# Reading an antibody interface on a copper-transporter domain

Our target is a heavy-metal-associated (HMA) domain of rat copper-transporting ATPase 1.

Target sequence: VLLKMRVEGMTCHSCTSTIEGKVGKLQGVQRIKVSLDNQEATIVYQPHLITAEEIKKQIEAVGFPAF

Starting antibody Fv: VH: QVQLVQSGAEVKKPGSSVKVSCKASGGTSRRHYDSWVRQAPGQGLEYLGWILPVYGLTKYNEKFKGRVTITADKSTSTAYMELSSLRSEDTAVYYCARHLHSEKNDDFTLNYWGQGTMVTVSS VL: DVVMTQSPLSLPVTLGQPASISCRSSQSLQTSDGNNYLYWFQQRPGQSPRRLIYKASNRDSGVPDRFSGSGSGTDFTLKISRVEAEDVGVYYCMQNMEEPKTFGQGTKLEIK

Predicted complex (target, then binder):
Amino acid sequence: VLLKMRVEGMTCHSCTSTIEGKVGKLQGVQRIKVSLDNQEATIVYQPHLITAEEIKKQIEAVGFPAF
Amino acid sequence: QVQLVQSGAEVKKPGSSVKVSCKASGGTSRRHYDSWVRQAPGQGLEYLGWILPVYGLTKYNEKFKGRVTITADKSTSTAYMELSSLRSEDTAVYYCARHLHSEKNDDFTLNYWGQGTMVTVSS
Amino acid sequence: DVVMTQSPLSLPVTLGQPASISCRSSQSLQTSDGNNYLYWFQQRPGQSPRRLIYKASNRDSGVPDRFSGSGSGTDFTLKISRVEAEDVGVYYCMQNMEEPKTFGQGTKLEIK
Repeated sequence: VLLKMRVEGMTCHSCTSTIEGKVGKLQGVQRIKVSLDNQEATIVYQPHLITAEEIKKQIEAVGFPAF
Repeated sequence: QVQLVQSGAEVKKPGSSVKVSCKASGGTSRRHYDSWVRQAPGQGLEYLGWILPVYGLTKYNEKFKGRVTITADKSTSTAYMELSSLRSEDTAVYYCARHLHSEKNDDFTLNYWGQGTMVTVSS
Repeated sequence: DVVMTQSPLSLPVTLGQPASISCRSSQSLQTSDGNNYLYWFQQRPGQSPRRLIYKASNRDSGVPDRFSGSGSGTDFTLKISRVEAEDVGVYYCMQNMEEPKTFGQGTKLEIK
């Protein structure tokens, strides 16, 4: 399943790497790409292993509101 | 076209605080970041931090360690930077700069600047 | 913090001649997608800074084509192919790889 989320508060490149590193290691997340310029995360995940709500919570735990 | 207009010059005593305003007009977007940068006389540029007014999120350069506070008033499209416990080395021109997202520009880092506000700290 | 080092700090140039400004970073500014998070600003006397170049080599709208940026990783260059009187001012490089954003010391370009 493909998920696109708006992610706010990313003002430098290292913010995107932090999110990609944390979320990309979650069980059920197959791929993540974070765009600084678009303020957006694109995630491919397995919905029987993880929910969109859990992915959102993990991004927000890093410090960035996600929608 | 966005214009950033800052408040006027200030003369302050050591130990006091200063609050500089930055009002945006024209093409204003709610999805923008307001940053603050300063320049001591004859010196280079130093980054202070930013605010995302939509959510009230801030991030500060740790060098200023609780002396800087950045706020915003969304109803007036105005950002503020307050620097407390002023010292003579805080004498500088303070700039606001905006990260303004645009469909025609794929990089919005510090792409708009205010005119600057001179803050002089002297006893 | 990422340290940005510019050279020269003072650059007297004859009108119509080329100018070159170097910027080095204490760590790589290049990402896996090939972008370099390095920016160039111009500050004319008495004016606010103006962004000239974003992501190492991209000219902003309204910047004359005599300005060009190049480099990758830790070493970057701003070139002016033929200096004009209006180019007098201070030029800063800046990194946006990590917070806080940090600037080089500046290079003062003067006409001799």

Binder residues carry H: or L: for the heavy or light chain, and target residues have no prefix. Numbering is sequential along each chain. All structures and outcomes here are computed predictions, untested by experiment.

The site lies mostly on loops. One stretch runs from acidic Glu8 through Gly9, Met10, Thr11 and Cys12 into a helix at His13 and Ser14. Another runs through Leu36, acidic Asp37 and Asn38 into a strand at Gln39.

Each mutant is made from, and compared with, the template: the best design so far.

## H:R31T/H:Y33D/H:W50S

Suppose we introduce H:R31T/H:Y33D/H:W50S. What happens to binding?

Result: Predicted binding decreases, and the template stays. In the template, H:Arg31 forms a salt bridge with Glu8, while H:Tyr33 (CDR-H1) and H:Trp50 (CDR-H2) cover Gly9 and Thr11 and supply hydrogen bonds. The mutant cannot be placed reliably. Smaller side chains probably leave this loop uncovered, though no single mutation can be blamed.

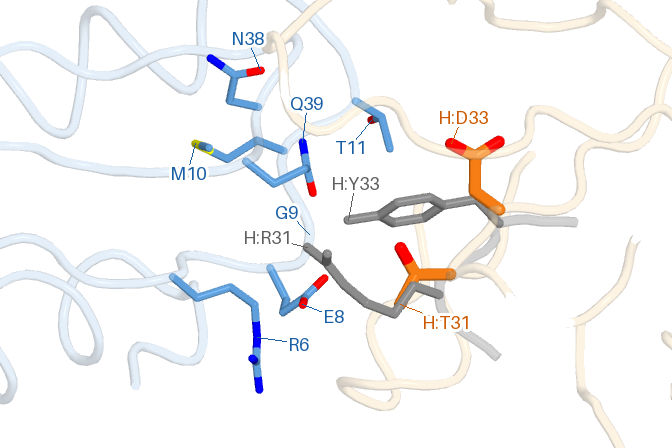
H:Y33D and H:R31T are laid onto the template's pose near Glu8, Gly9 and Thr11, with old side chains gray, new ones orange and target residues blue. In every panel, a dashed line is a polar contact in that particular model; the text counts only contacts that most of the models share.

## H:N111H/L:Y37F/L:N96G

Would H:N111H/L:Y37F/L:N96G bind less well than the template?

Result: Yes, less well by prediction, so it is dropped. H:Asn111 has no steady target contact, but L:Tyr37 rests against His13 and Leu36, and L:Asn96 hydrogen-bonds to the Thr11 and His13 backbones. The mutant's pose is uncertain. Glycine may loosen CDR-L3 as well as removing a polar side chain.

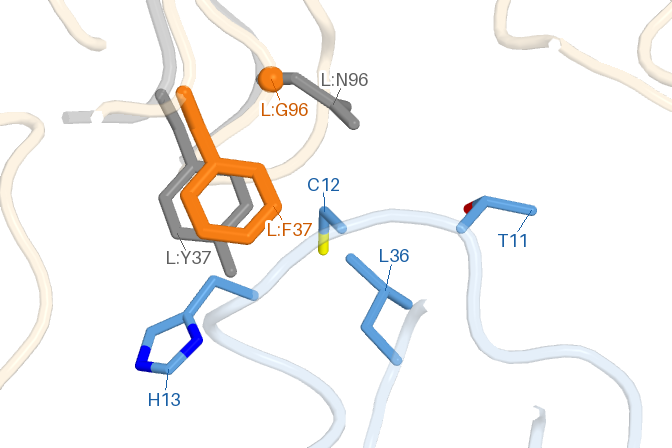
L:N96G and L:Y37F are shown with Thr11, Cys12, His13 and Leu36.

## H:H101K/H:D106P

Will H:H101K/H:D106P let the binder engage the target more strongly?

Result: Yes, far more strongly in the model, and this becomes the template. In CDR-H3, H:His101 only grazes Asp37, whereas the longer lysine hydrogen-bonds to its backbone and to Asn38. H:Phe108 also gains packing against Leu36. Position H:106 stays marginal, but proline removes a negative charge near Asp37 and may stiffen the loop. Either mutation could contribute.

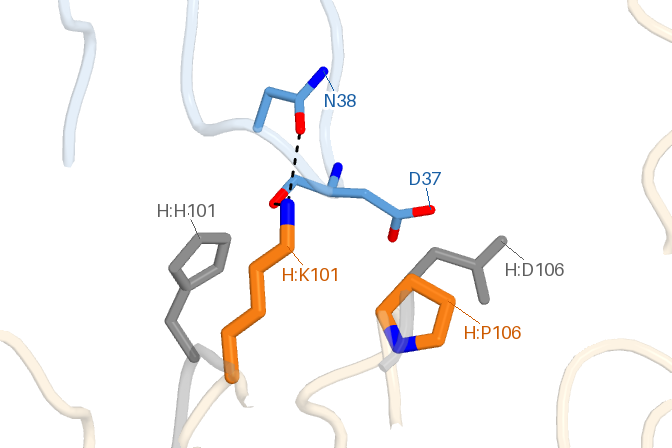
H:H101K and H:D106P are shown with Asp37 and Asn38.

## H:W50H/H:F108Y/L:E99V

How does predicted affinity change with H:W50H/H:F108Y/L:E99V?

Result: Predicted affinity falls sharply, and we keep the template. H:His50 still touches Thr11 but lacks tryptophan's hydrogen bond and Gly9 packing. L:Val99 keeps the Cys12 contact but cannot replace glutamate's hydrogen bond to Thr11. H:Tyr108 gives up phenylalanine's packing against Leu36, Asp37 and Gln39.

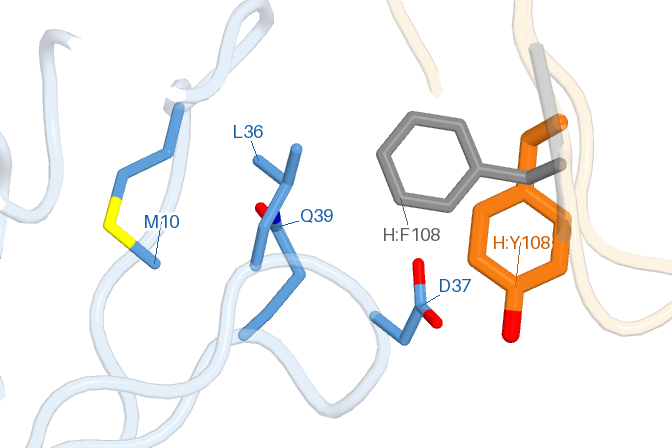
H:F108Y is shown with Met10, Leu36, Asp37 and Gln39.

## H:Y33M/L:M97S

Weaker or stronger: the binder with H:Y33M/L:M97S?

Result: Much weaker, as predicted by the model, so the template stands. H:Tyr33 hydrogen-bonds to Gln39 and the Gly9 and Met10 backbones, while L:Met97 lies against His13. No dependable pose emerges. Methionine lacks tyrosine's hydroxyl and serine offers little packing surface, so both sites may suffer.

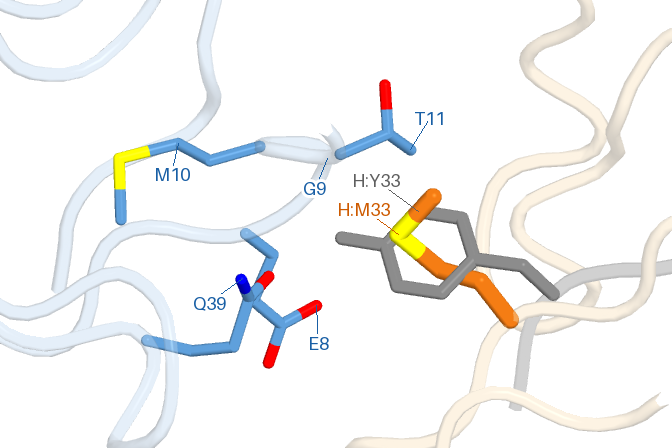
H:Y33M is shown with Gly9, Met10, Thr11 and Gln39.

## H:Y33H/H:L52V/L:K55R

Does binding get worse or better with H:Y33H/H:L52V/L:K55R?

Result: Far worse, the model predicts, and we move on without it. The mutations alter H:Tyr33's hydrogen-bond network, H:Leu52's contact with Glu8 and L:Lys55's salt bridge to Asp37. They look conservative, but the new pose is too uncertain to show which matters.

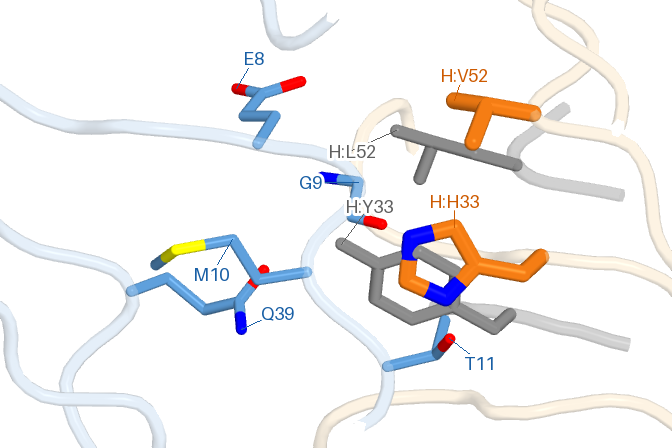
H:Y33H and H:L52V are shown with Glu8, Gly9 and Gln39.

## H:K101H/L:Y37T/L:M97H

If we introduce H:K101H/L:Y37T/L:M97H, what happens to binding?

Result: Predicted binding decreases greatly, leaving the template unchanged. Histidine at H:101 forfeits lysine's hydrogen bonds to Asp37 and Asn38. L:Thr37 still meets His13, but L:His97 loses methionine's packing there while keeping backbone bonding to Ser14. A new salt bridge from L:Asp33 to the target's Lys33 apparently cannot compensate.

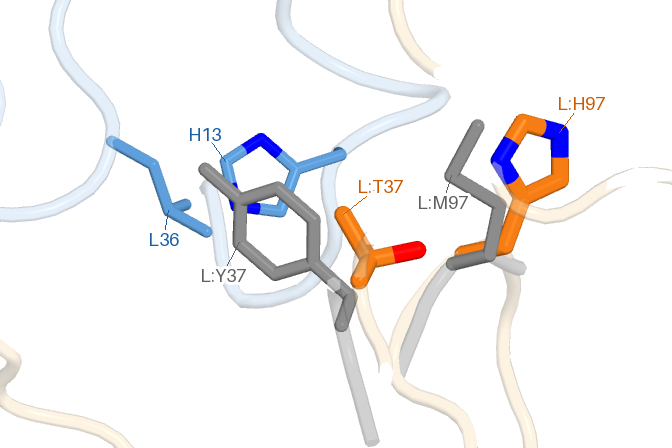
L:M97H and L:Y37T are shown with His13 and Leu36.

## H:F108Y/L:K101V

Would H:F108Y/L:K101V bind less well than the template?

Result: Yes, far less well by prediction, so it is set aside. H:Tyr108 gains a hydrogen bond to Gln39 but loses packing against Leu36 and Asp37. Valine cannot make L:Lys101's bond to the Thr11 backbone, and H:Lys101 lets go of Asn38. One added hydrogen bond need not repay several lost contacts.

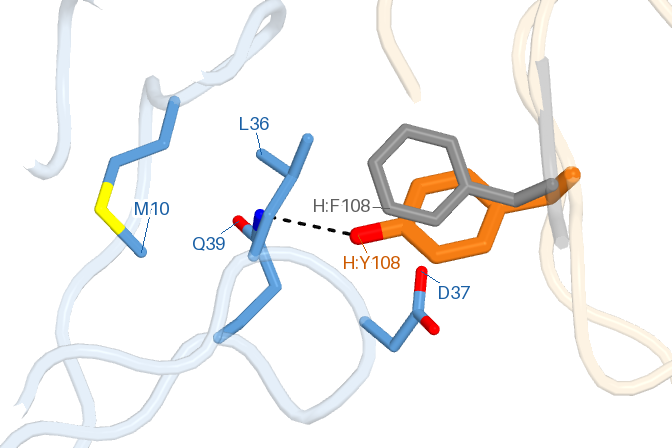
H:F108Y is shown beside Leu36, Asp37 and Gln39.

## H:K101E/L:K55Q

Will H:K101E/L:K55Q let the binder engage more strongly?

Result: No, far less strongly in the model, and the template stays. Both lysines contact Asp37, H:Lys101 at its backbone and L:Lys55 through a salt bridge. The mutant has no trustworthy pose. Removing two positive charges and adding a negative one probably suits this acidic loop poorly.

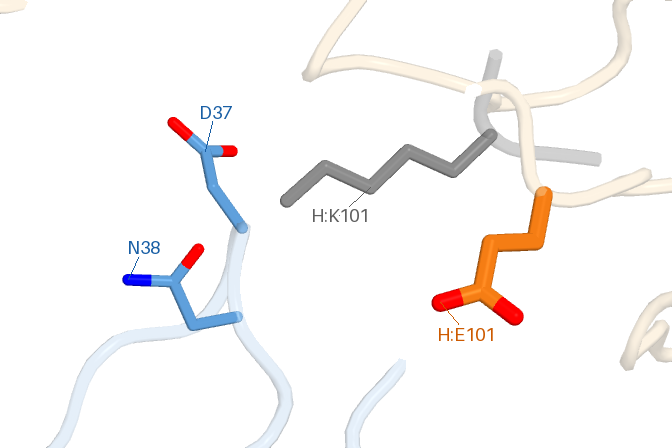
H:K101E is shown with Asp37 and Asn38.

## H:L52V/H:D107G/L:Y37F

What does H:L52V/H:D107G/L:Y37F do to predicted affinity?

Result: Predicted affinity falls steeply, and nothing carries forward. The shorter H:Val52 loses Glu8, and H:Lys101 loses its bond to Asn38. Yet H:Gly107 removes a like charge near Asp37, and L:Phe37 touches Leu36 as well as His13. The contacts only partly explain so large a drop.

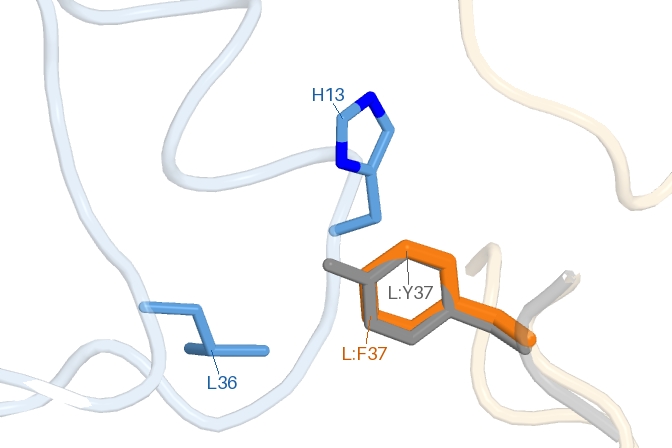
L:Y37F is shown with His13 and Leu36.

## H:Y33H/L:E98T

Weaker or stronger: the binder with H:Y33H/L:E98T?

Result: Much weaker by prediction, so we keep the template. H:His33 still covers Gly9 and Thr11 but makes none of tyrosine's hydrogen bonds. L:Thr98 bonds to Ser14, which glutamate only brushes. The pattern suggests that a ring alone is insufficient at H:33.

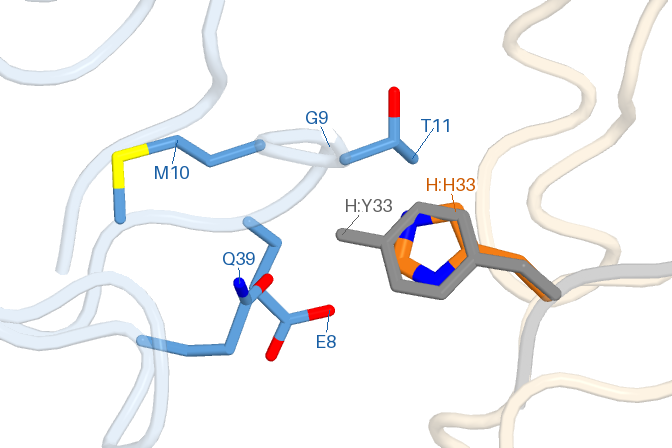
H:Y33H is shown with Gly9, Met10, Thr11 and Gln39.

## L:M97W

Does binding get worse or better with L:M97W?

Result: Better, the model predicts, and this becomes the template. Like methionine, this CDR-L3 tryptophan lies against His13 and bonds backbone to backbone with Ser14. It adds a backbone bond to His13, perhaps because the broad ring settles the loop. Elsewhere, H:Lys101 and H:Phe108 gain contacts with Asp37, although H:Phe108 loses Gln39.

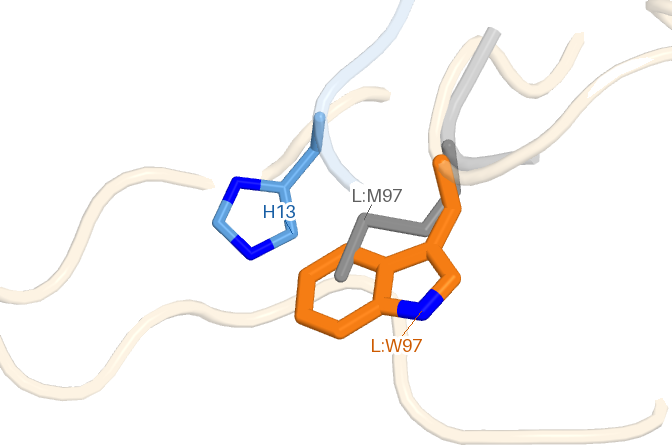
L:M97W is shown with His13.

## H:L52H/H:Y55R/L:D33R

Suppose we introduce H:L52H/H:Y55R/L:D33R. What happens to binding?

Result: Predicted binding increases, and all three enter the template. H:His52 keeps leucine's contact with Glu8. H:Arg55 preserves tyrosine's packing against Glu8 and Phe67 and, despite nearby Arg6, forms a salt bridge to Glu8 as H:Arg31 loses its own. The charge reversal at L:33 switches its salt bridge from the target's Lys33 to Glu20. Better charge matching is a plausible explanation.

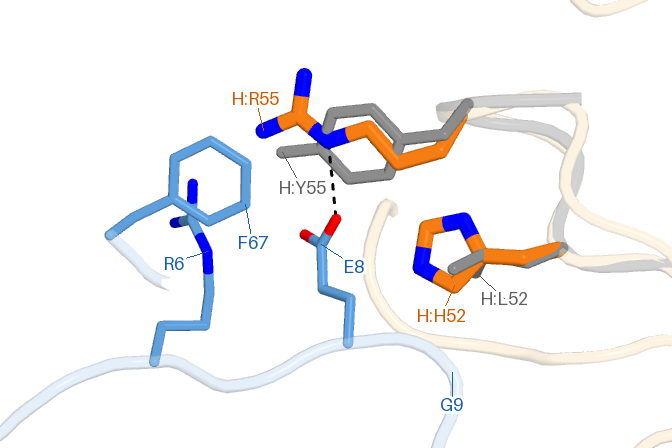
H:Y55R and H:L52H are shown with Arg6, Glu8 and Phe67.

## L:Y37M

Would L:Y37M bind less well than the template?

Result: Yes, far less well by prediction, so tyrosine stays. Both side chains touch His13, but across the interface H:Tyr33 trades its Gly9 and Met10 backbone bonds for one to Thr11, and H:Arg31 reaches Asn38 and Glu40. This CDR-L1 tyrosine may therefore help orient the whole binder.

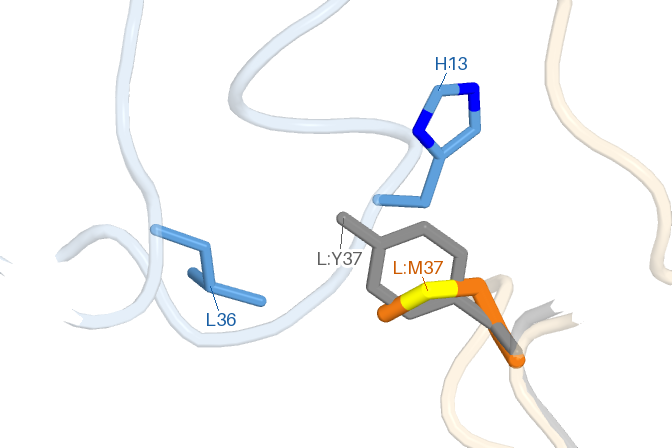
L:Y37M is shown with His13 and Leu36.

## H:D107S/L:T31S/L:K101Y

Will H:D107S/L:T31S/L:K101Y let the binder engage more strongly?

Result: No, less strongly in the model, and the template stands. H:Ser107 replaces a like-charge encounter with a hydrogen bond to Asp37, L:Ser31 keeps His13, and L:Tyr101 retains the Thr11 backbone bond while adding packing. However, L:Asn96 loses its contacts with Thr11 and Cys12, possibly crowded by the new ring.

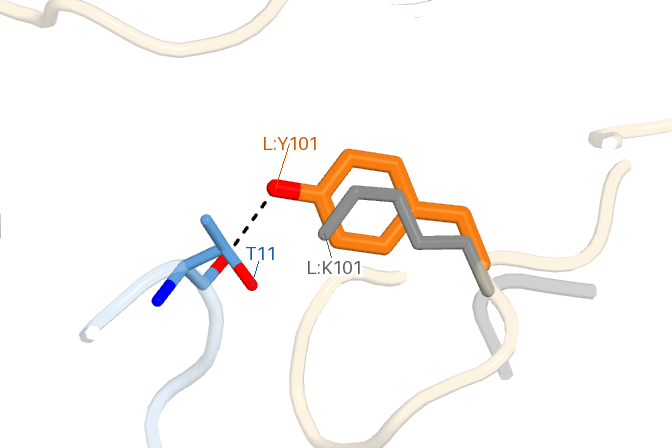
L:K101Y is shown with Thr11.

## H:R31N/H:R55Y

How does predicted affinity change with H:R31N/H:R55Y?

Result: Predicted affinity falls, and both arginines stay. H:Asn31 hardly reaches the target, whereas arginine rests against Arg6. H:Tyr55 keeps Glu8 and Phe67 but loses the salt bridge. Less repulsion from Arg6 and a new bond from H:His52 to Glu8 apparently do not make up the difference.

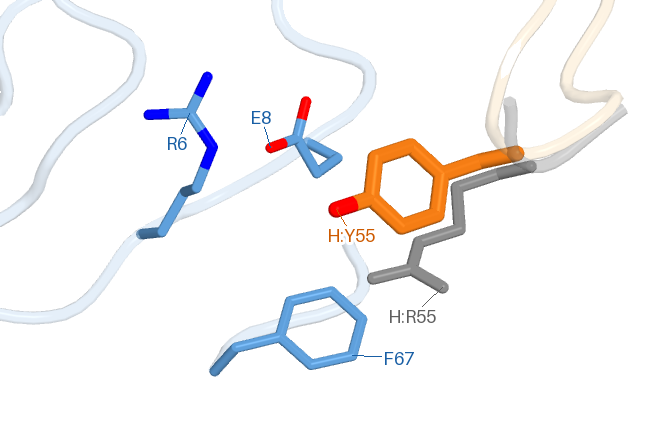
H:R55Y is shown with Arg6, Glu8 and Phe67.

## The overall best design

The best design carries H:L52H/H:Y55R/H:H101K/H:D106P/L:D33R/L:M97W and is predicted to bind far better than the start.

Its sequence: VH: QVQLVQSGAEVKKPGSSVKVSCKASGGTSRRHYDSWVRQAPGQGLEYLGWIHPVRGLTKYNEKFKGRVTITADKSTSTAYMELSSLRSEDTAVYYCARHLKSEKNPDFTLNYWGQGTMVTVSS VL: DVVMTQSPLSLPVTLGQPASISCRSSQSLQTSRGNNYLYWFQQRPGQSPRRLIYKASNRDSGVPDRFSGSGSGTDFTLKISRVEAEDVGVYYCMQNWEEPKTFGQGTKLEIK

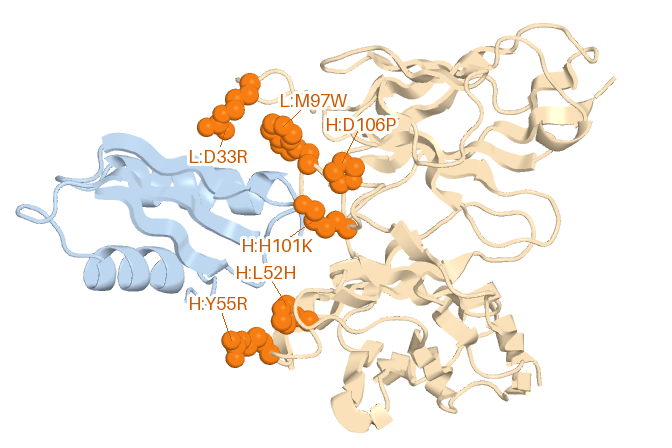
The whole complex is shown with the target pale blue, the binder pale orange and side chains that differ from the start as orange spheres.

## What does this target want from a binder?

At the loop around Gly9 and Thr11, the predictions favor aromatic side chains that also hydrogen-bond, H:Tyr33 and H:Trp50, supported by polar L:Asn96, L:Glu99 and L:Lys101. Beside His13 they favor large rings, L:Tyr37 and L:Trp97. These two are the only preferences isolated by single mutations, and each ring outranks methionine.

For the acidic residues, they favor long, positive side chains: H:Lys101 and L:Lys55 at Asp37, H:Arg55 at Glu8, and L:Arg33 at Glu20. H:Phe108 supplies nonpolar packing against Leu36 and Asp37, and H:52 appears to need enough length to reach Glu8.

The predictions argue against shrinking the central aromatics, adding a hydroxyl at H:108, placing an acid at H:101 or disturbing L:Asn96, although most of that evidence comes from combined mutations. They favor new contacts that leave the existing hydrogen bonds along Gly9 to Ser14 intact.